Student: The target is a nucleoside diphosphate kinase regulator from Eubacteriales: MSRKIYITETDKHKLLKIIDKTKYDQPKNKEILNELEKEINRAVVIAPDQLPGDVISMNSKVLLAFGDEEEEYTLVYPEDADISQNRISVLSPIGTAILGYSEGSVIEWKVPDGIVKITVKKILFQPEASGRYDL

The starting nanobody, numbered sequentially along its chain, is: QVKLEESGGGLVQAGGSLRLSCAASGSLIFISSTGWFRQAPGKEREFVADISSSDGSTYYADSVKGRFTIYRDNYKNTVYLQMNSLKPEDTAVYYCNAWSRMLDAHYWGQGTQVTVSS

Folding the sequences together gives this model.
């Protein structure tokens, strides 16, 4: 599914670099990473203060809904991943699927027991919209 | 969050048997496999066995193949490790591990001690 991603110049460069390294280190994930790379390359590059506040960007904290459950996740670069704090890598399958999506988006995902719908219920924190990290 | 609770460890004579349990709770929909690792004092944590959530496929480390059996009870969200023909070399802390492919993440239990005396 093609999507329109808004991204800062800095994040575009960082993502493309880590995607290239990860494809080399983890060749079995190459197809998924190739798809993300294509979407990032055609992304709309935008200044941080013009990024829509209702789209998922790097380091966004989001509330995802799936079935009867909801969980908060922070979408981070791989080096910052920590599942005990619900910090998930952008290069994980869910991270690649939600980057750039807006509140209310619904993504279907295959899990061991079938297909689950994942809803981006709310963006709880988006760094660019906050402007200052000491709010 | 996924939480894993191990039980069933203890002291057993060589040649004996023990069954470990790993009860899982929380958001389990994204768990792709559940299994066991172990760590003896002064050694690195090593893989023991796992079982797939989707089709029940199992995989074992060579050192335990034929002696250990992993299986699951879907009603209890519990994975078991049946350990037979135990050797002193099997002495370790055994950790339950759940892997989520979707989140690219591993969850770990607190560990349970298994001690095999000669």
């Amino acid at each position: 599914m093609s999507r329109k991603i808004y991204i800062t110049e800095t994040d575009k460069h960082k993502l493309l670099k880590i995607i290239d390294k990860t494809k080399y280190d983890q060749p079995k994930n190459k197809e998924i990473l190739n798809e993300l790379e294509k979407e990032i390359n055609r992304a709309v590059v935008i200044a941080p203060d013009q990024l829509p506040g209702d789209v998922i960007s790097m380091n966004s904290k989001v509330l995802l809904a799936f079935g009867d459950e909801e969980e908060e996740y922070t979408l981070v670069y791989p080096e910052d991943a920590d599942i005990s704090q619900n910090r998930i890598s952008v290069l994980s399958p869910i991270g690649t699927a939600i980057l750039g999506y807006s509140e209310g988006s619904v993504i279907e995902w295959k899990v061991p027991d079938g297909i689950v719908k994942i809803t981006v219920k709310k963006i709880l924190f988006q760094p660019e919209a906050s402007g200052r990290y000491d709010l | 969050q996924v939480k894993l609770e191990e039980s069933g460890g203890g002291l057993v004579q060589a040649g004996g048997s023990l069954r470990l349990s790993c009860a899982a709770s929380g958001s389990l929909i994204f768990i792709s496999s559940t299994g066991w690792f172990r760590q003896a004092p002064g050694k690195e944590r090593e893989f023991v066995a796992d079982i797939s959530s989707s089709d029940g496929s199992t995989y074992y480390a060579d050192s335990v193949k034929g002696r250990f059996t992993i299986y699951r009870d879907n009603y209890k969200n519990t994975v078991y490790l049946q350990m037979n023909s135990l050797k002193p070399e099997d002495t370790a802390v055994y950790y339950c591990n759940a892997w989520s492919r979707m989140l690219d993440a591993h969850y770990w239990g607190q560990g349970t001690q298994v001690t095999v005396s000669s």

How does it sit?

Tutor: Every structure and binding effect here is a computed estimate, presumably reasonable but never measured. In CDR1, I29 and F30 lie against a hydrophobic patch around target F66. CDR2 meets target P112, while CDR3 covers target I94, Y73 and I83. Framework Q1 hydrogen-bonds to target E71, I83, S84 and N86. Substitutions always refer to the nanobody, and the residues they contact belong to the target.

Student: The first step is S27N/D104R. S27 hydrogen-bonds to E69, and D104 rests on S92. What happens?

Tutor: A large predicted loss, with no reliable pose. Arginine may fit poorly beside S92, but either substitution could be responsible.

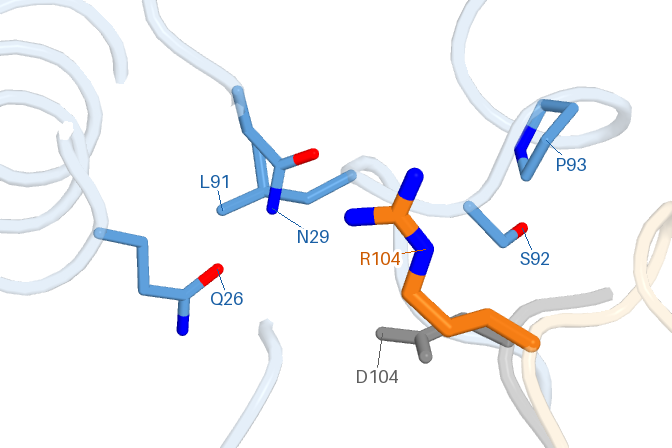
D104R near target L91, S92 and P93, with the old side chain gray, the new orange and target residues blue. The close-ups each come from a single predicted structure, whose polar contacts are dashed; the text counts only contacts that most of the models share.

Student: G26M/Y107V? G26 grazes E69, and Y107 lies against I83.

Tutor: Predicted affinity is lower. M26 finds no lasting partner, and although V107 still reaches I83, Q1 loses two hydrogen bonds. The tyrosine may help steady that edge.

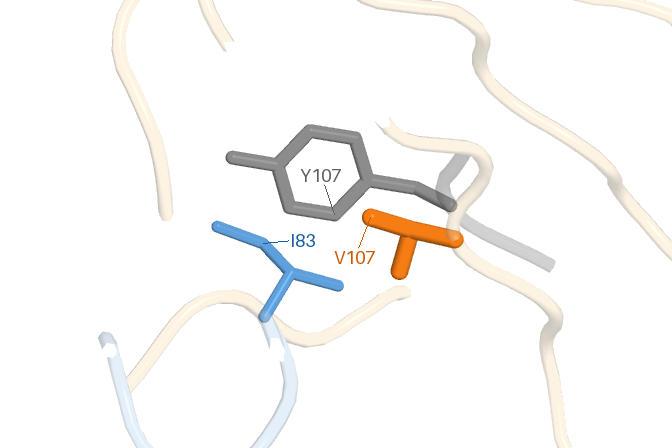
Y107V beside target I83.

Student: G26A/I29D changes that glycine again, along with an isoleucine touching F66 and V116.

Tutor: This gives a predicted loss. A26 makes no stable contact, and D29 trades hydrophobic packing for a negative charge near E69, probably a poor exchange.

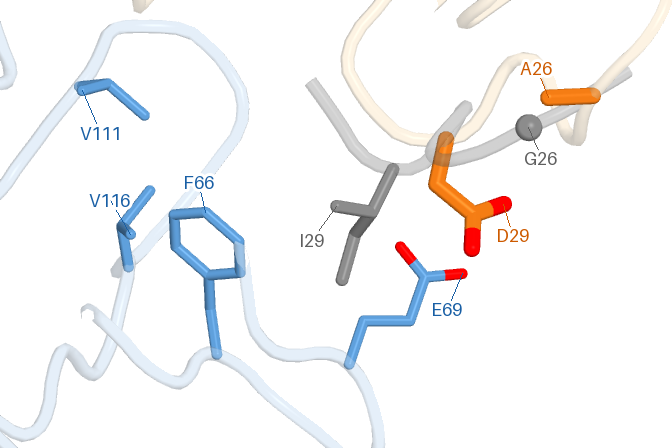
I29D/G26A with target F66, E69, V111 and V116.

Student: What about I31V/L103V? I31 brushes P112, while L103 contacts Y73 and I94.

Tutor: Predicted affinity is about the same. V31 loses its faint contact, and V103 sits against Y73, I83 and I88. A smaller hydrophobic residue apparently serves there.

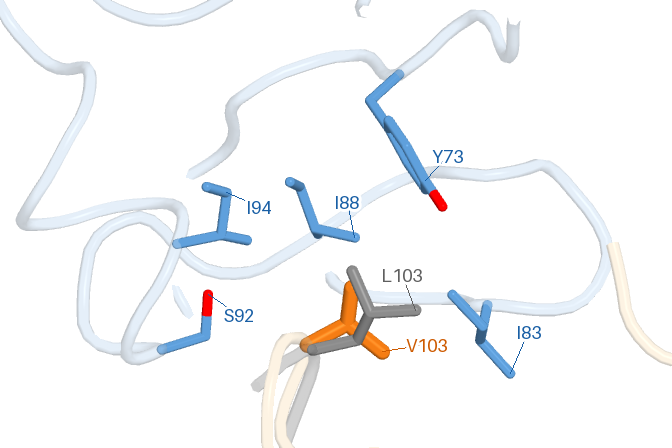
L103V among target Y73, I83, I88 and I94.

Student: I29V/H106N shortens the residue on F66 and V116 and replaces a histidine skimming I83.

Tutor: The prediction hardly moves. V29 keeps F66 but not V116, suggesting that contact is dispensable, and N106 remains peripheral.

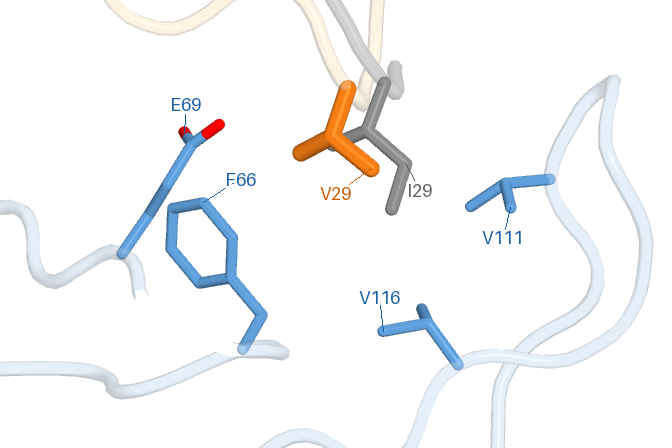
I29V with target F66, E69 and V116.

Student: And I31V/Y107K, at the light P112 contact and the tyrosine on I83?

Tutor: Predicted affinity falls. Neither new residue holds a contact. Since I31V was tolerated in another pair, losing the tyrosine is the likelier cause.

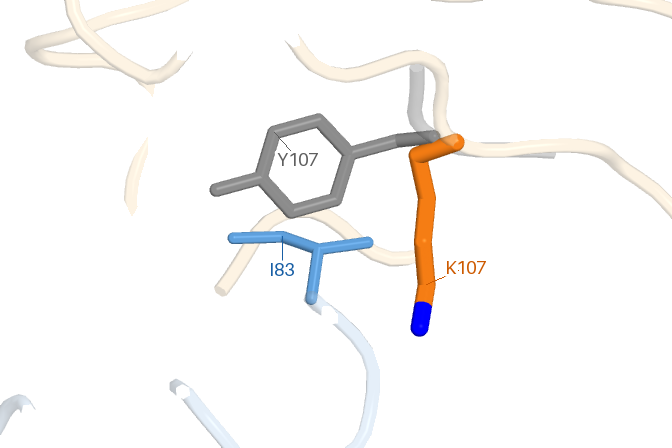
Y107K beside target I83.

Student: F30S/Y107N replaces F30, which touches F66, V111 and I118, and the same tyrosine.

Tutor: The predicted loss is large, and no dependable pose emerges. Small polar residues presumably cannot cover the hydrophobic surfaces those two rings did.

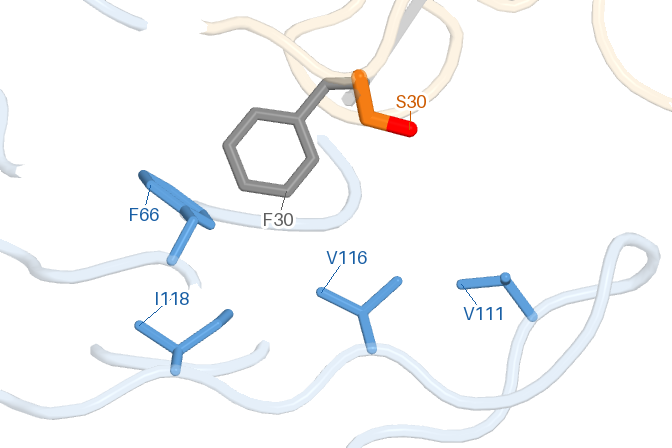
F30S with target F66, V111, V116 and I118.

Student: F30M/S53G changes that phenylalanine too, plus a serine on P112.

Tutor: Predicted affinity is essentially unchanged. M30 keeps only F66, and G53 lets go of the target. Position 30 seems not to require a ring.

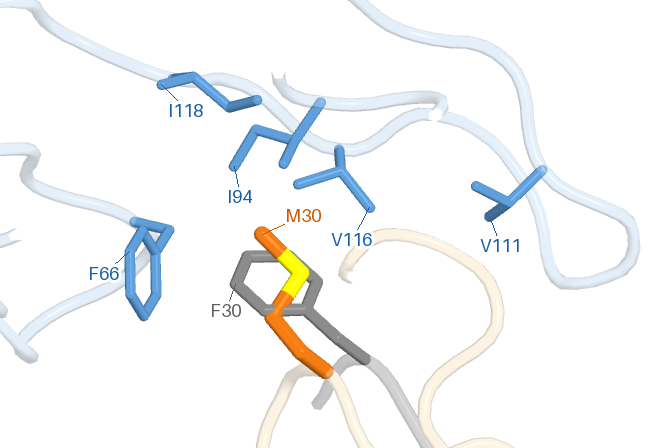
F30M with target F66, V111, V116 and I118.

Student: How about I31W/R101F? I31 only brushes P112, and R101 lightly meets target I32 and P93.

Tutor: That is a predicted loss. F101 settles on P93, V111 and P112, but W31 finds no partner and Q1 loses two hydrogen bonds. The added bulk may shift the nanobody.

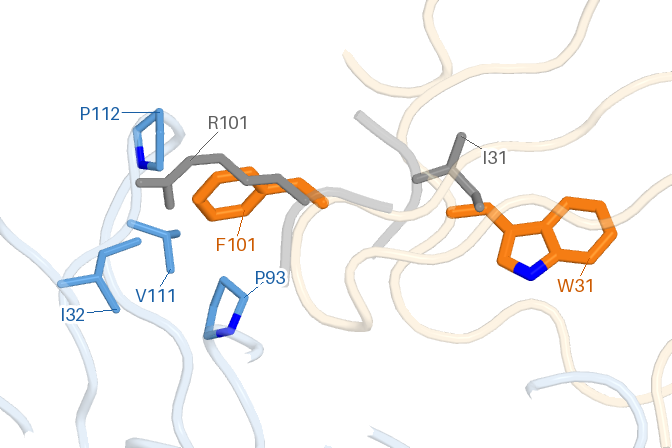
R101F/I31W with target I32, P93, V111 and P112.

Student: S27Y/R101Y puts tyrosines at the hydrogen bond to E69 and that loosely held arginine.

Tutor: Predicted affinity stays level. Y27 leans on E69 and Y101 on P93, so new packing may offset the lost hydrogen bond.

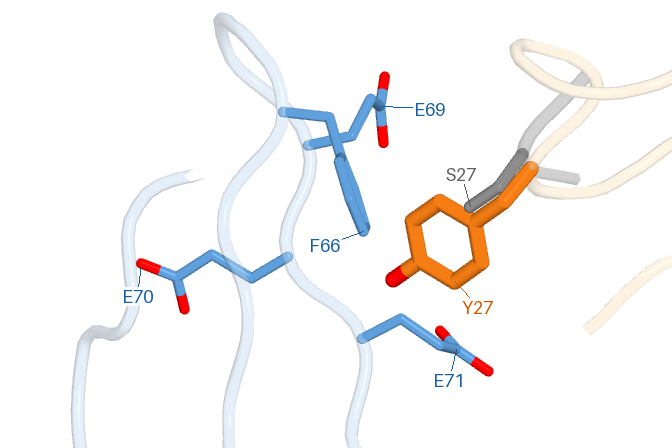
S27Y with target F66, E69, E70 and E71.

Student: S54L/M102R? S54 touches P112. M102 nestles among I94, W109 and I118, with a backbone hydrogen bond to I94.

Tutor: Predicted affinity is far lower, with no trustworthy pose. Burying a charge in that hydrophobic site is plausibly costly, though L54 may contribute.

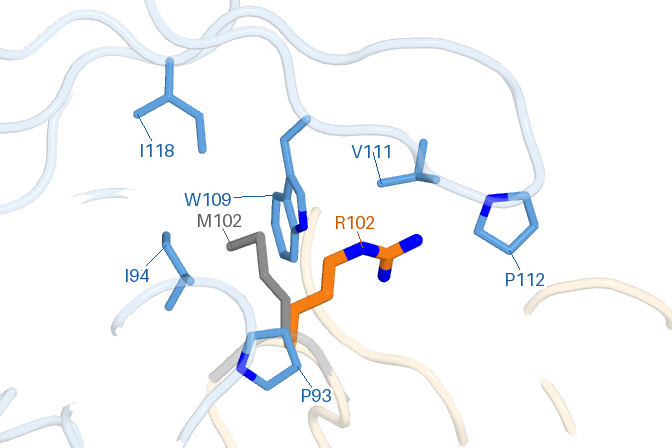
M102R among target I94, W109, V111 and I118.

Student: S27D/M102L alters the same methionine and the serine bonded to E69.

Tutor: There is little predicted change. L102 keeps the backbone bond and contacts P93, I94 and W109, so leucine appears to suit the site. D27 approaches the like-charged E69 and E71 with no evident net penalty.

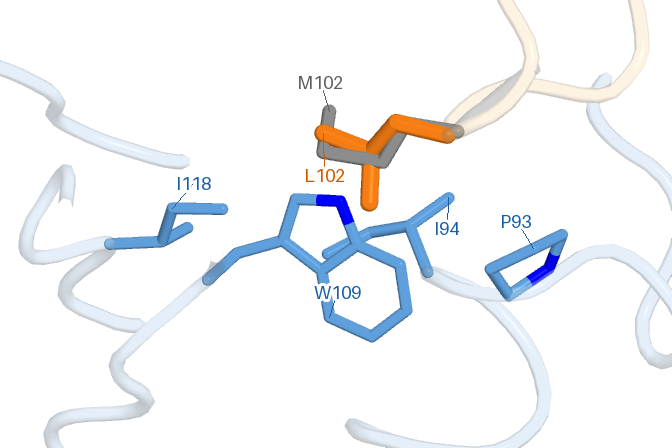
M102L with target P93, I94, W109 and I118.

Student: F30L/R101Y changes the ring on F66, V111 and I118, and the arginine grazing P93.

Tutor: This is a predicted gain and becomes the incumbent. L30 keeps F66, Y101 spreads across P93, V111 and P112, and S54 shifts from P112 to hydrogen-bond with D113. The smaller leucine may leave tyrosine room at V111, but neither substitution is tested alone.

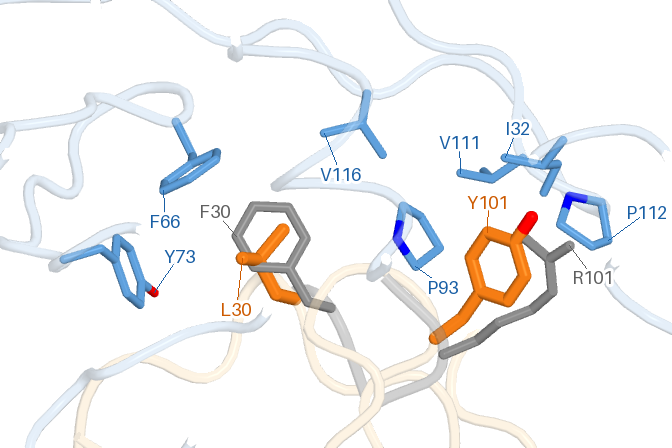
F30L/R101Y with target F66, P93, V111 and P112.

Student: From there, S54Q/L103N? S54 bonds to D113, and L103 now touches Y73, I83 and I94.

Tutor: Predicted affinity drops sharply. Q54 touches D113 without the hydrogen bond. N103 bonds to Y73 and reaches I88 but leaves I94. An amide probably suits these hydrophobic surroundings less than leucine or valine.

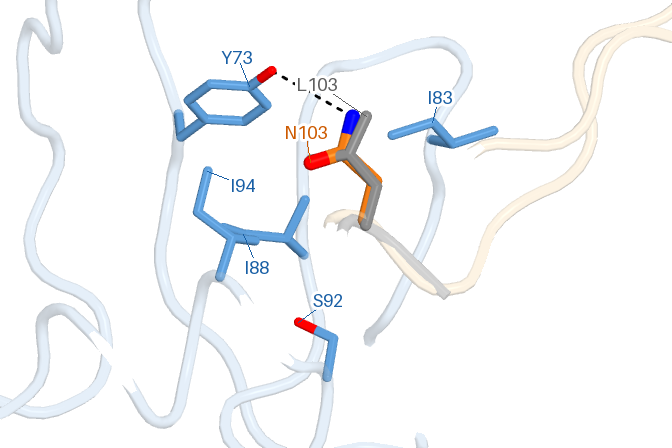
L103N among target Y73, I83, I88 and I94.

Student: L30P/Y101E replaces the leucine on F66 and the tyrosine across P93, V111 and P112.

Tutor: The result is a predicted loss. P30 moves to V111, E101 touches only W109, and S54 loses D113. Giving up both nonpolar contacts likely explains it.

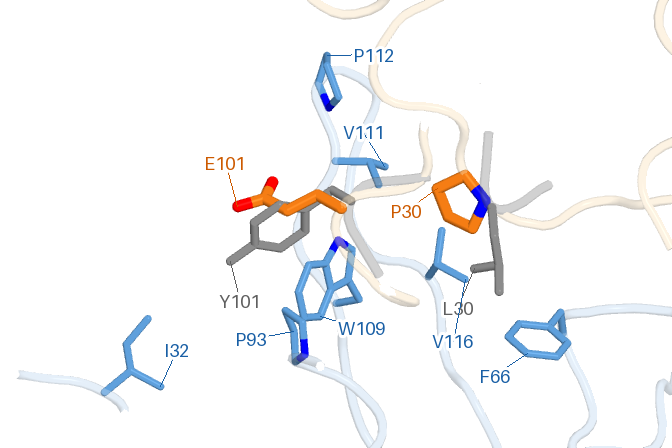
Y101E/L30P with target F66, P93, W109, V111 and P112.

Student: I29V/Y107K? I29 now touches F66 and E69, and Y107 still rests on I83.

Tutor: Predicted affinity is lower. V29 keeps both partners and adds a backbone hydrogen bond to E69, while K107 reaches I83. The contacts don't explain the loss, though every pair replacing Y107 has fared worse.

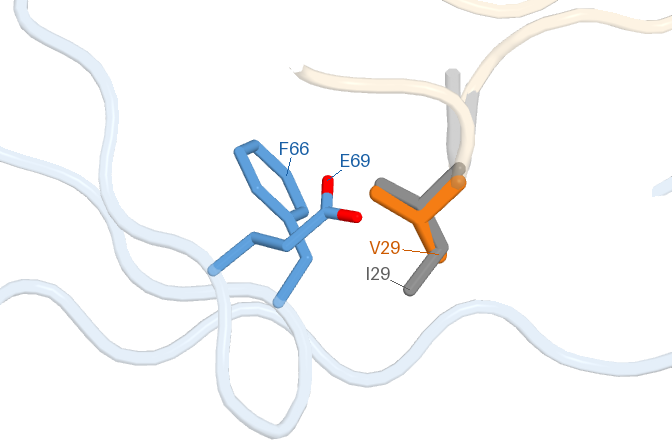
I29V with target F66 and E69.

Student: I29A/S52R changes that isoleucine and a CDR2 serine with no stable contact.

Tutor: Predicted affinity is higher, making this the incumbent. A29 leaves F66 but touches E69 and bonds to it through the backbone, while R52 forms a salt bridge with D113. That charge pairing is a plausible source of the gain, though the two effects aren't separated.

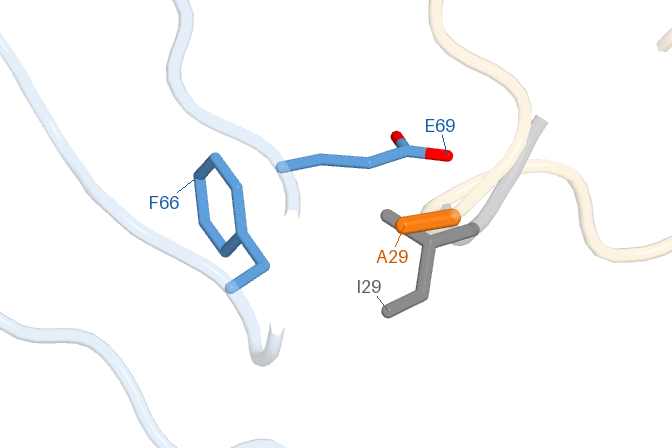
I29A with target F66 and E69.

Student: Which design is best overall?

Tutor: The one carrying I29A/F30L/S52R/R101Y, a large predicted gain over the start, with moderate confidence in its interface: QVKLEESGGGLVQAGGSLRLSCAASGSLALISSTGWFRQAPGKEREFVADIRSSDGSTYYADSVKGRFTIYRDNYKNTVYLQMNSLKPEDTAVYYCNAWSYMLDAHYWGQGTQVTVSS

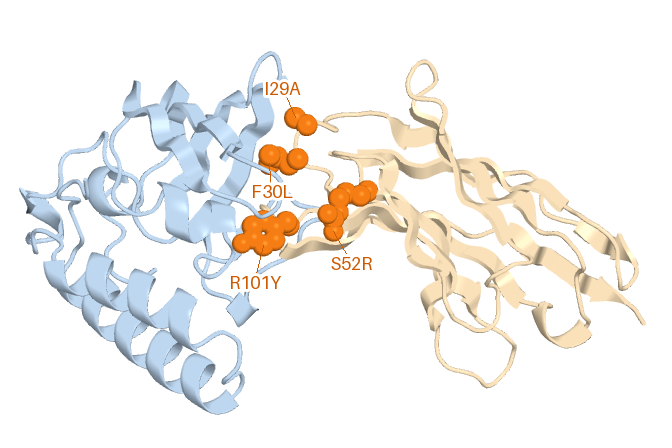
The final complex, with the target pale blue, the nanobody pale orange and changed side chains as orange spheres.

Student: So what does this target want?

Tutor: The predictions favor a hydrophobic core: methionine or leucine at 102 against target I94 and W109, and leucine or valine at 103 against Y73 and I83. They favor tyrosine at 101 over P93, V111 and P112, paired with leucine at 30 on F66, and keeping Y107 on I83.

Around that core, they favor R52 and S54 facing target D113, alanine at 29 with its backbone bonded to E69, and Q1's hydrogen bonds intact. Although every substitution comes paired, the pattern argues against charged or polar replacements at 30, 102, 103 and 107, and against acids at 29 and 101.